The target is the chi subunit of DNA polymerase III from Rhodoferax sp., an accessory protein of the bacterial replication machinery.

Target sequence: MTAVAFHFNVDDRLGYACRWLRKAVNQRARVVVIGPPKTLQELDLALWTLSETEFLPHCQSAASPEMVERSPIVLVNSVETGMHGDIMLNLGDHVPVGFEQFERVTEVVTQGEVERASARQRWKHYQASGCTIVQHDLAPQGGR

The binder is an 84-residue helical minibinder that starts from this sequence: MSKEEYGLEGIRKVLRGEPVSPEELAAFSPQVVEMAKLIHNSKSINEVAERAYKAIVFNDVTELERKFLFAVAYTKIKKLLREQ

Computed backbone of the complex, before any changes:
């Protein structure tokens, strides 16, 4: 049964995604990241520049089989590539077809109204699919 | 000064854009030093990424050597971004 985590009120989507990916890899998870090609190109660069000293190995699903096998982070445009992993990170606007194959799905939602409305529709879809859903509010809570 | 201490100083110099001394380079195998030169001489971010990935992931390098190769890649990517 797939568990879904929504992270709301994210200011810097790509920066947050990079830090989240670092944590997931440090916990030995294999992550499949789905999103539009331009978003994935920006993420690719961000992963190279996240830290001065720590490399997070990553590749596209079209890379050689050895690269895909050795990379804890695989970037995909579509789940139809058949990539299996522990966690799917969704950077797109739609519920990915085939999300049910993953133990966990992570959603990252910025503060714009269009983004929130899209996220509410994805939430309803996951809920209708019988997923356990949790949310994390990243907005500061009355303090600094 | 231990081999690790020389290597860490070499890594810090790479990140600062300073020349690495022969004693600091001796902390790394000749093959790793050659791979670092290839990364440093790359002409595009894509070349840096490809060369660094292959150097770090496809070779049996020490943790210190992994940090060195990545520092070279990181510094080169930052330089290329400033030039765009």
């Amino acid at each position: 049964m797939t568990a879904v985590a929504f992270h709301f009120n994210v200011d810097d989507r790509l920066g947050y995604a990079c830090r989240w990916l670092r944590k997931a890899v440090n916990q030995r998870a294999r992550v499949v990241v789905i999103g539009p090609p331009k978003t994935l190109q920006e993420l690719d660069l961000a992963l190279w520049t996240l830290s001065e000293t720590e490399f997070l190995p990553h590749c596209q699903s079209a890379a050689s089989p050895e690269m895909v096998e050795r990379s804890p982070i695989v970037l995909v445009n579509s789940v139809e590539t058949g990539m299996h992993g522990d966690i799917m990170l969704n950077l797109g606007d739609h519920v990915p077809v085939g999300f049910e194959q993953f133990e966990r799905v992570t959603e990252v939602v910025t503060q714009g109204e269009v983004e929130r409305a899209s996220a509410r529709q994805r939430w309803k879809h996951y809920q209708a699919s019988g997923c356990t859903i949790v949310q994390h509010d990243l907005a500061p809570q009355g303090g600094r | 000064m231990s081999k690790e201490e020389y290597g860490l100083e070499g890594i810090r110099k790479v990140l600062r854009g300073e020349p690495v001394s022969p004693e600091e380079l001796a902390a790394f195998s000749p093959q790793v030093v050659e791979m670092a030169k290839l990364i440093h001489n790359s002409k595009s971010i894509n070349e840096v990424a490809e060369r660094a990935y292959k150097a770090i992931v496809f070779n049996d390098v020490t943790e210190l050597e992994r940090k060195f190769l990545f520092a070279v890649a990181y510094t080169k990517i930052k330089k290329l971004l400033r030039e765009q």

The site on the target includes a helical stretch bearing L45, W48 and T49, a loop running from S51 through F55 to P57, and a second helix bearing E66, M67 and R70, followed by S71. The binder meets it mainly with helices 4 and 5. All structures and binding outcomes here are computed predictions, and none has been measured. Each candidate is made from the current lead, initially the starting design, and compared with it.

What effect does I77Y have on affinity for the target? Predicted affinity decreases sharply. I77, on binder helix 5, rests against the target's W48. Tyrosine keeps that contact and reaches the target's L45, but on helix 4 the binder's V57 loses its packing and backbone hydrogen bond with the target's R70. The larger ring may shift the binder's seating, and the edit is dropped.

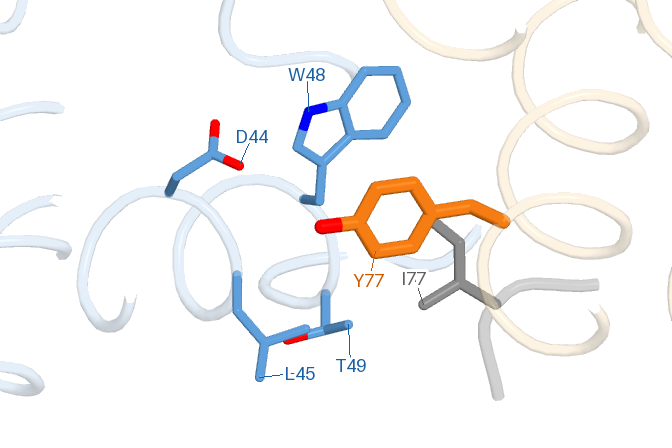
I77Y beside target L45 and W48, with the old side chain in gray, the new one in orange and target residues in blue. Dashes in these pictures mark polar contacts in a single prediction; the text follows the consensus of the predictions, so the two can differ.

Should I prioritize I56Y when choosing which binders to make? No, predicted binding falls steeply. I56, on binder helix 4, lies against the target's F55. With tyrosine there, no reliable bound structure emerges, so the new contacts are unknown. A long ring with a polar tip may not fit where isoleucine does.

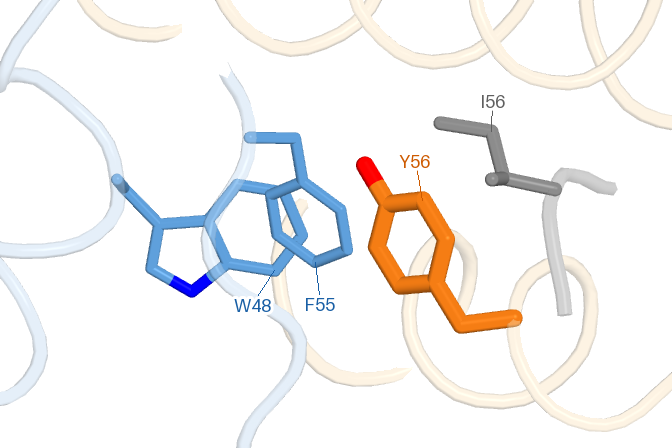
I56Y with target W48 and F55.

Would I77V help or hurt the interaction? It is predicted to hurt badly. Valine is one carbon shorter than the isoleucine that touches the target's W48, and the complex can no longer be modelled with confidence. Since tyrosine also fares poorly, this position seems to need a closely matched size and shape.

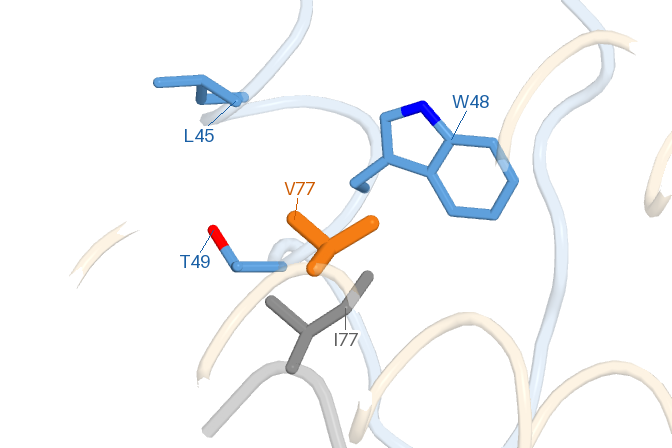
I77V with target L45, W48 and T49.

Does L81H leave the binder better or worse than the current lead? Worse, by prediction. Near the end of binder helix 5, histidine still touches the target's L45, as leucine does, but is a more polar partner for that greasy side chain. Farther away, the binder's Y53 trades its hydrogen bond to the backbone of target M67 for one to the backbone of target S71. Either difference could contribute.

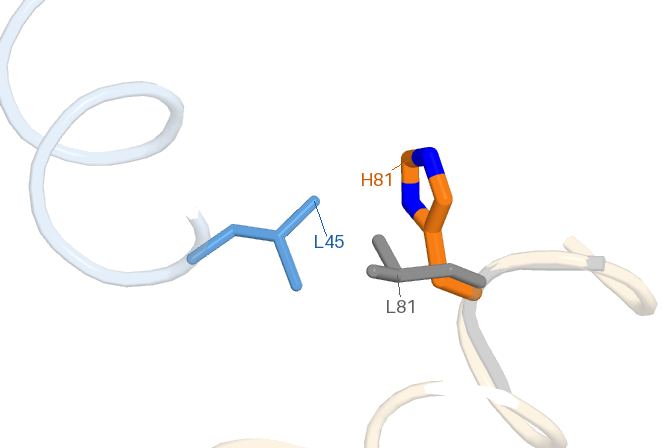
L81H near target L45, with the old binder superimposed on the new pose.

How does V57D affect affinity? The computed affinity drops greatly. V57, on binder helix 4, nestles against the target's P57 and R70 and hydrogen-bonds to R70 through its backbone. Aspartate might seem a good partner for arginine, but the candidate yields no trustworthy complex. Putting a charge into this close nonpolar contact probably costs more than it returns.

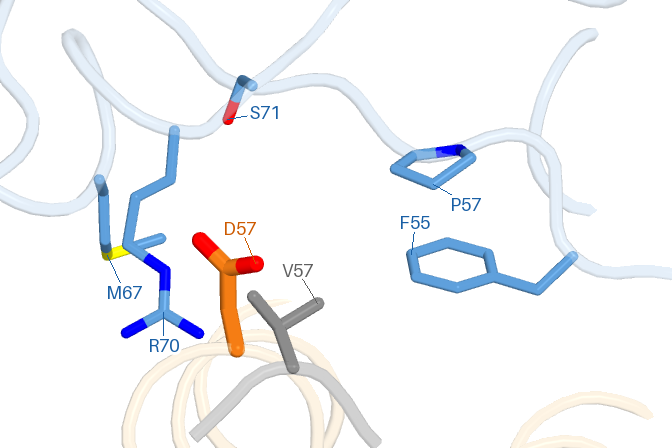
V57D with target F55, P57 and R70.

Is A49G worth prioritizing? No, binding is expected to fall. A49, on binder helix 4, sets its methyl group against the target's W48, whereas glycine hardly reaches the ring. Glycine also tends to destabilize helices, and a new contact between binder V57 and target F55 apparently does not compensate.

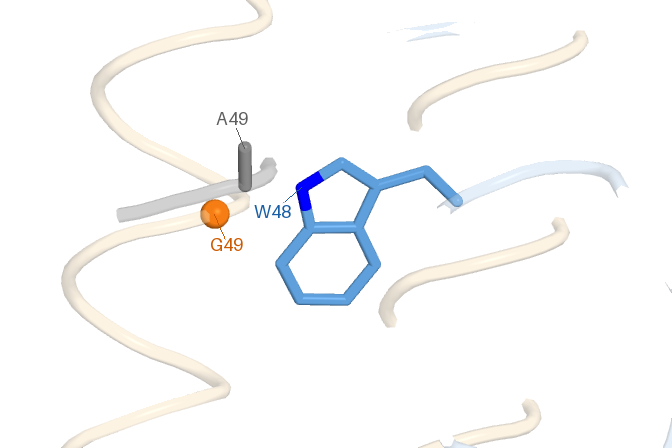
A49G beside target W48.

Does Y74D help or hurt? It hurts greatly in the prediction. Y74, on binder helix 5, spreads across the target's T49, S51 and E52. The aspartate candidate cannot be placed on the target with any certainty. It likely gives up the ring's broad coverage while bringing a negative charge near the target's acidic E52.

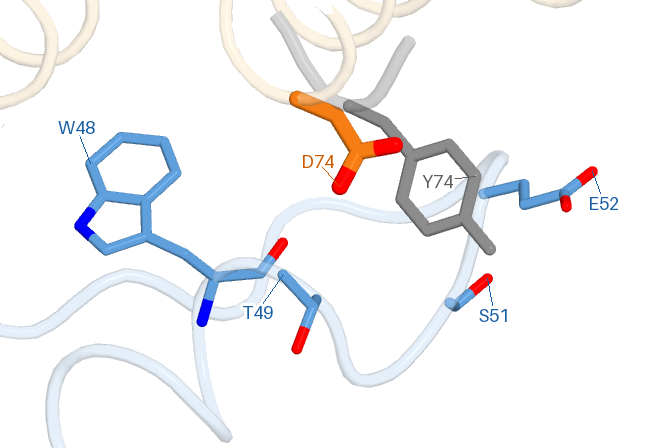
Y74D with target T49, S51 and E52.

Is the binder better or worse with Y53Q? It is predicted to be far worse. Y53, on binder helix 4, presses against the target's F55, P57 and M67, and hydrogen-bonds to target S71 and the backbone of M67. Glutamine can form hydrogen bonds but lacks the ring's bulk and rigidity, which may be why no dependable binding mode appears.

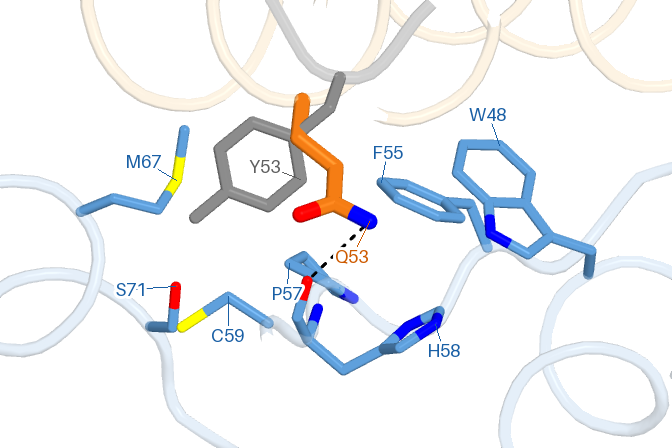
Y53Q with target F55, P57, M67 and S71.

What does V57F do to affinity? Modelled affinity decreases steeply. Phenylalanine keeps the backbone hydrogen bond to the target's R70 and the contact with its P57, but leans on target F55 in place of R70. The binder's Y53 also loses its hydrogen bond to the backbone of target M67. The bigger side chain seems to disturb its neighbor, so being hydrophobic is evidently not enough here.

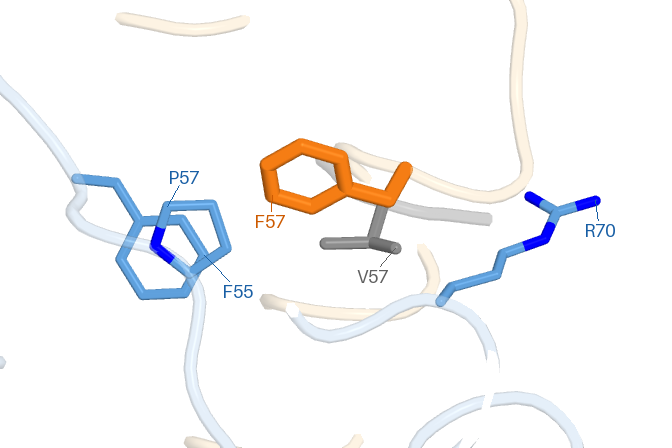
V57F with target F55, P57 and R70.

Should Y53D be a priority? No, predicted binding falls a long way, and no convincing complex is found. Aspartate is probably too short to reproduce tyrosine's hydrogen bonds to the target's M67 and S71, and its charge is ill suited to the nonpolar surface around the target's F55 and P57.

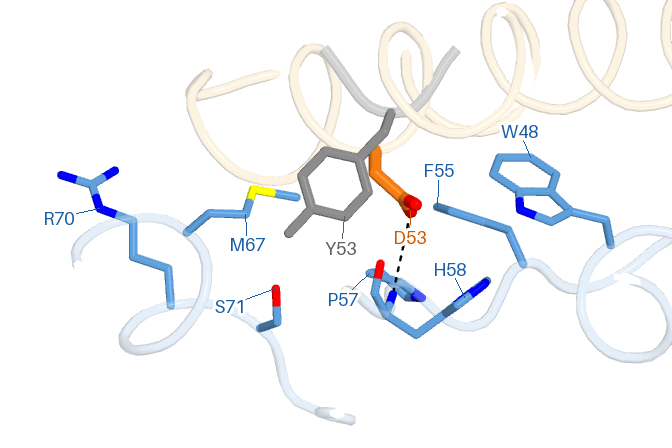
Y53D with target F55, P57, M67 and S71.

Would A49F help or hurt? It is predicted to help. Where alanine touches only the target's W48, phenylalanine also covers D44 and L45 on the same target helix. Binder Y53 moves from target P57 onto W48, and binder K78 meets target T49. The ring appears to fill space that alanine leaves open, and this candidate becomes the current lead.

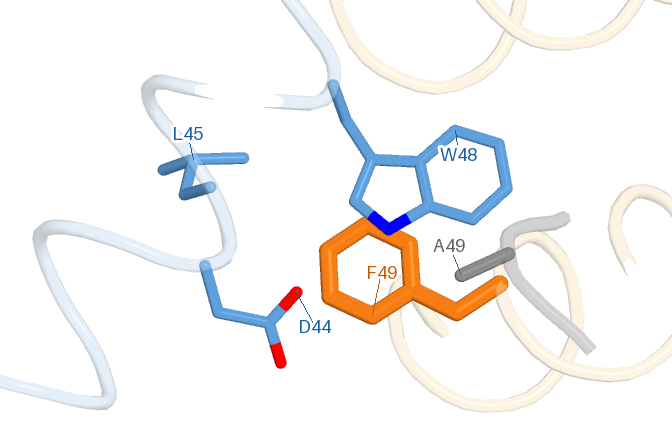
A49F with target D44, L45 and W48.

Does Y53F bind better or worse than the current lead? Much worse, according to the prediction. Removing the hydroxyl eliminates the hydrogen bonds to the target's S71 and M67 backbone. The ring stays on M67 but leaves the target's W48 and F55 for its P57, H58 and S71. This suggests that the hydroxyl both anchors and positions the ring.

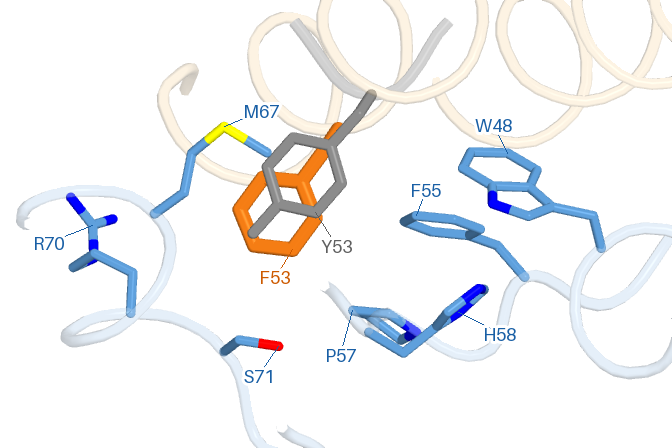
Y53F with target W48, F55, P57, H58, M67 and S71.

How does affinity respond to F58L? The prediction is a large decrease. F58, on binder helix 4, lies across the target's E66, M67 and R70. Leucine is also hydrophobic, yet leaves the binder without a credible placement. A broad, flat ring may be needed to cover those long side chains.

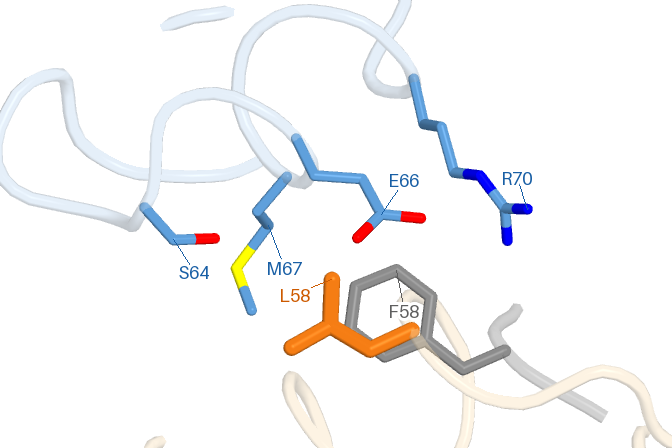
F58L with target E66, M67 and R70.

Should I prioritize F70K? Yes, predicted binding rises. F70, on binder helix 5, sits against the target's W48 and its loop from E52 to F55. Lysine keeps all that packing except on E52, and adds hydrogen bonds to the backbones of target W48 and S51. Nearby, binder K67 gains contact with target T53 and a salt bridge to target E54.

Lysine plausibly suits this spot because its carbon chain can lie along nonpolar surface while its amino group satisfies backbone carbonyls beside an acidic loop. The current lead now carries A49F+F70K.

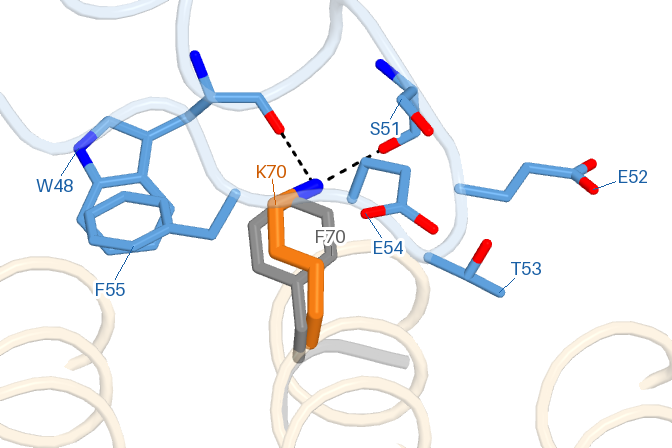
F70K with target W48, S51, E52, T53, E54 and F55.

Will Y53L help or hurt the interaction? It is expected to hurt severely. Leucine touches the target's W48, F55 and M67, just as tyrosine does, but cannot hydrogen-bond to S71 or the M67 backbone. As with phenylalanine, nonpolar contact alone seems insufficient at this position.

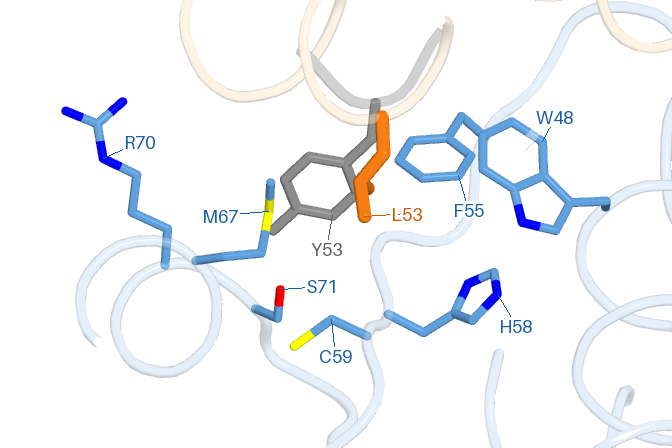
Y53L with target W48, F55, M67 and S71.

Does F49K leave the binder better or worse off? Neither, as predicted binding looks about equal. Lysine stays against the target's W48, gives up phenylalanine's packing on target D44 and L45, and forms a salt bridge with D44. The charge pairing may roughly offset the lost nonpolar contact. The current lead keeps F49.

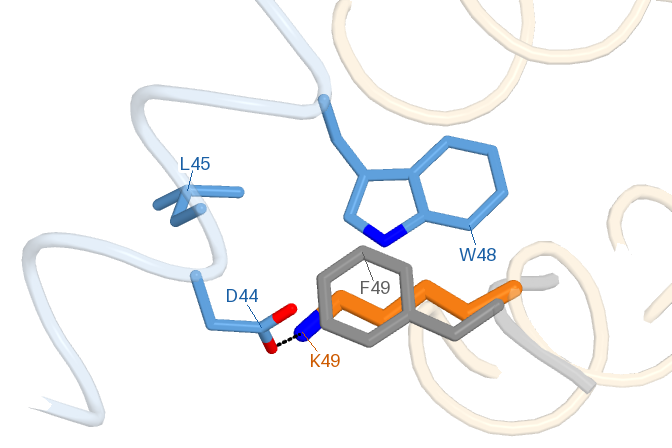
F49K with target D44, L45 and W48.

What is the effect of Y53E on affinity? Predicted affinity decreases sharply. Glutamate retains contact with the target's W48 but loses tyrosine's packing on target F55 and M67, along with its hydrogen bonds. It also ends up near the target's D44, where the like charges probably repel.

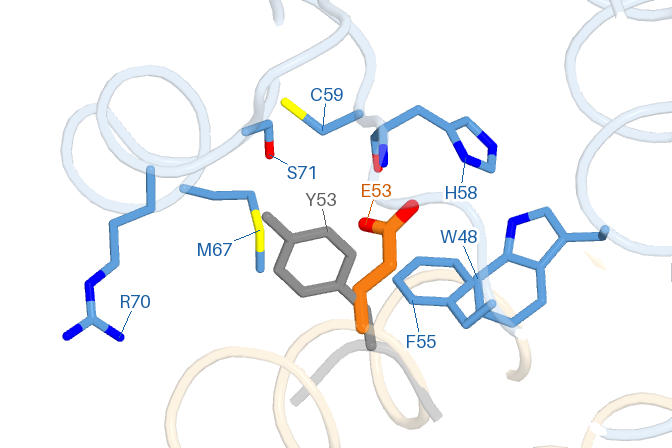
Y53E with target W48, F55, M67 and S71.

Is there reason to prioritize F58Y? Not particularly, since predicted binding is essentially unchanged. Tyrosine still lies on the target's E66 and R70, though no longer on M67, and binder V57 picks up contact with target P57. Set beside the leucine result, this suggests that the aromatic ring matters and an added hydroxyl is tolerated. The current lead keeps F58.

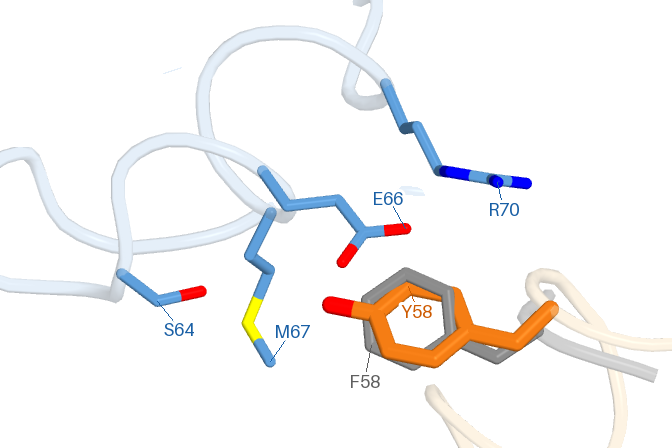
F58Y with target E66, M67 and R70.

The best design overall is A49F+F70K. It has a confidently modelled interface and is predicted to bind far better than the starting design.

Final sequence: MSKEEYGLEGIRKVLRGEPVSPEELAAFSPQVVEMAKLIHNSKSINEVFERAYKAIVFNDVTELERKFLKAVAYTKIKKLLREQ

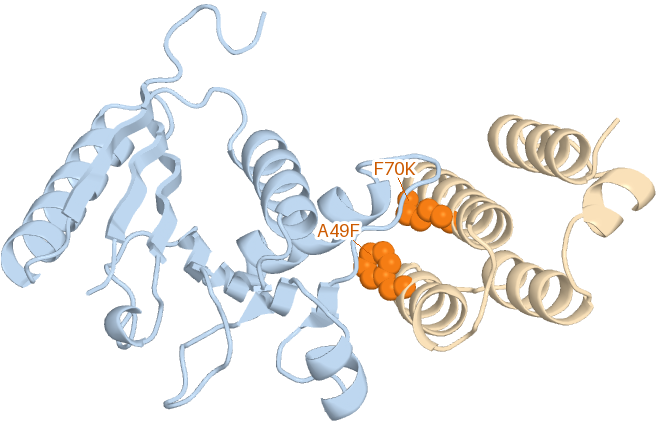
The whole final complex, with the target in pale blue, the binder in pale orange and the side chains that differ from the start as orange spheres.

Against this target, the predictions favor a binder that surrounds the target's W48 and F55 with well-fitted side chains and adds precisely placed polar groups. On binder helix 4, they favor tyrosine at 53, whose ring packs while its hydroxyl reaches the target's S71 and M67 backbone, and every replacement tried there fares far worse. Binder position 49 does best with a long side chain that spans target W48 and D44, either phenylalanine or lysine. Binder position 58 suits an aromatic ring over target E66 and R70, while I56 and V57 are best left compact and nonpolar.

On binder helix 5, the predictions favor lysine at 70, bonding to the target's backbone at W48 and S51, with binder K67 pairing with target E54. They also favor keeping the binder's Y74 across the target's T49, S51 and E52, its I77 against target W48, and its L81 against target L45.

The predictions argue against acidic side chains at binder positions 53, 57 and 74, bulky rings at 56, 57 and 77, smaller side chains at 49, 58 and 77, and histidine at 81.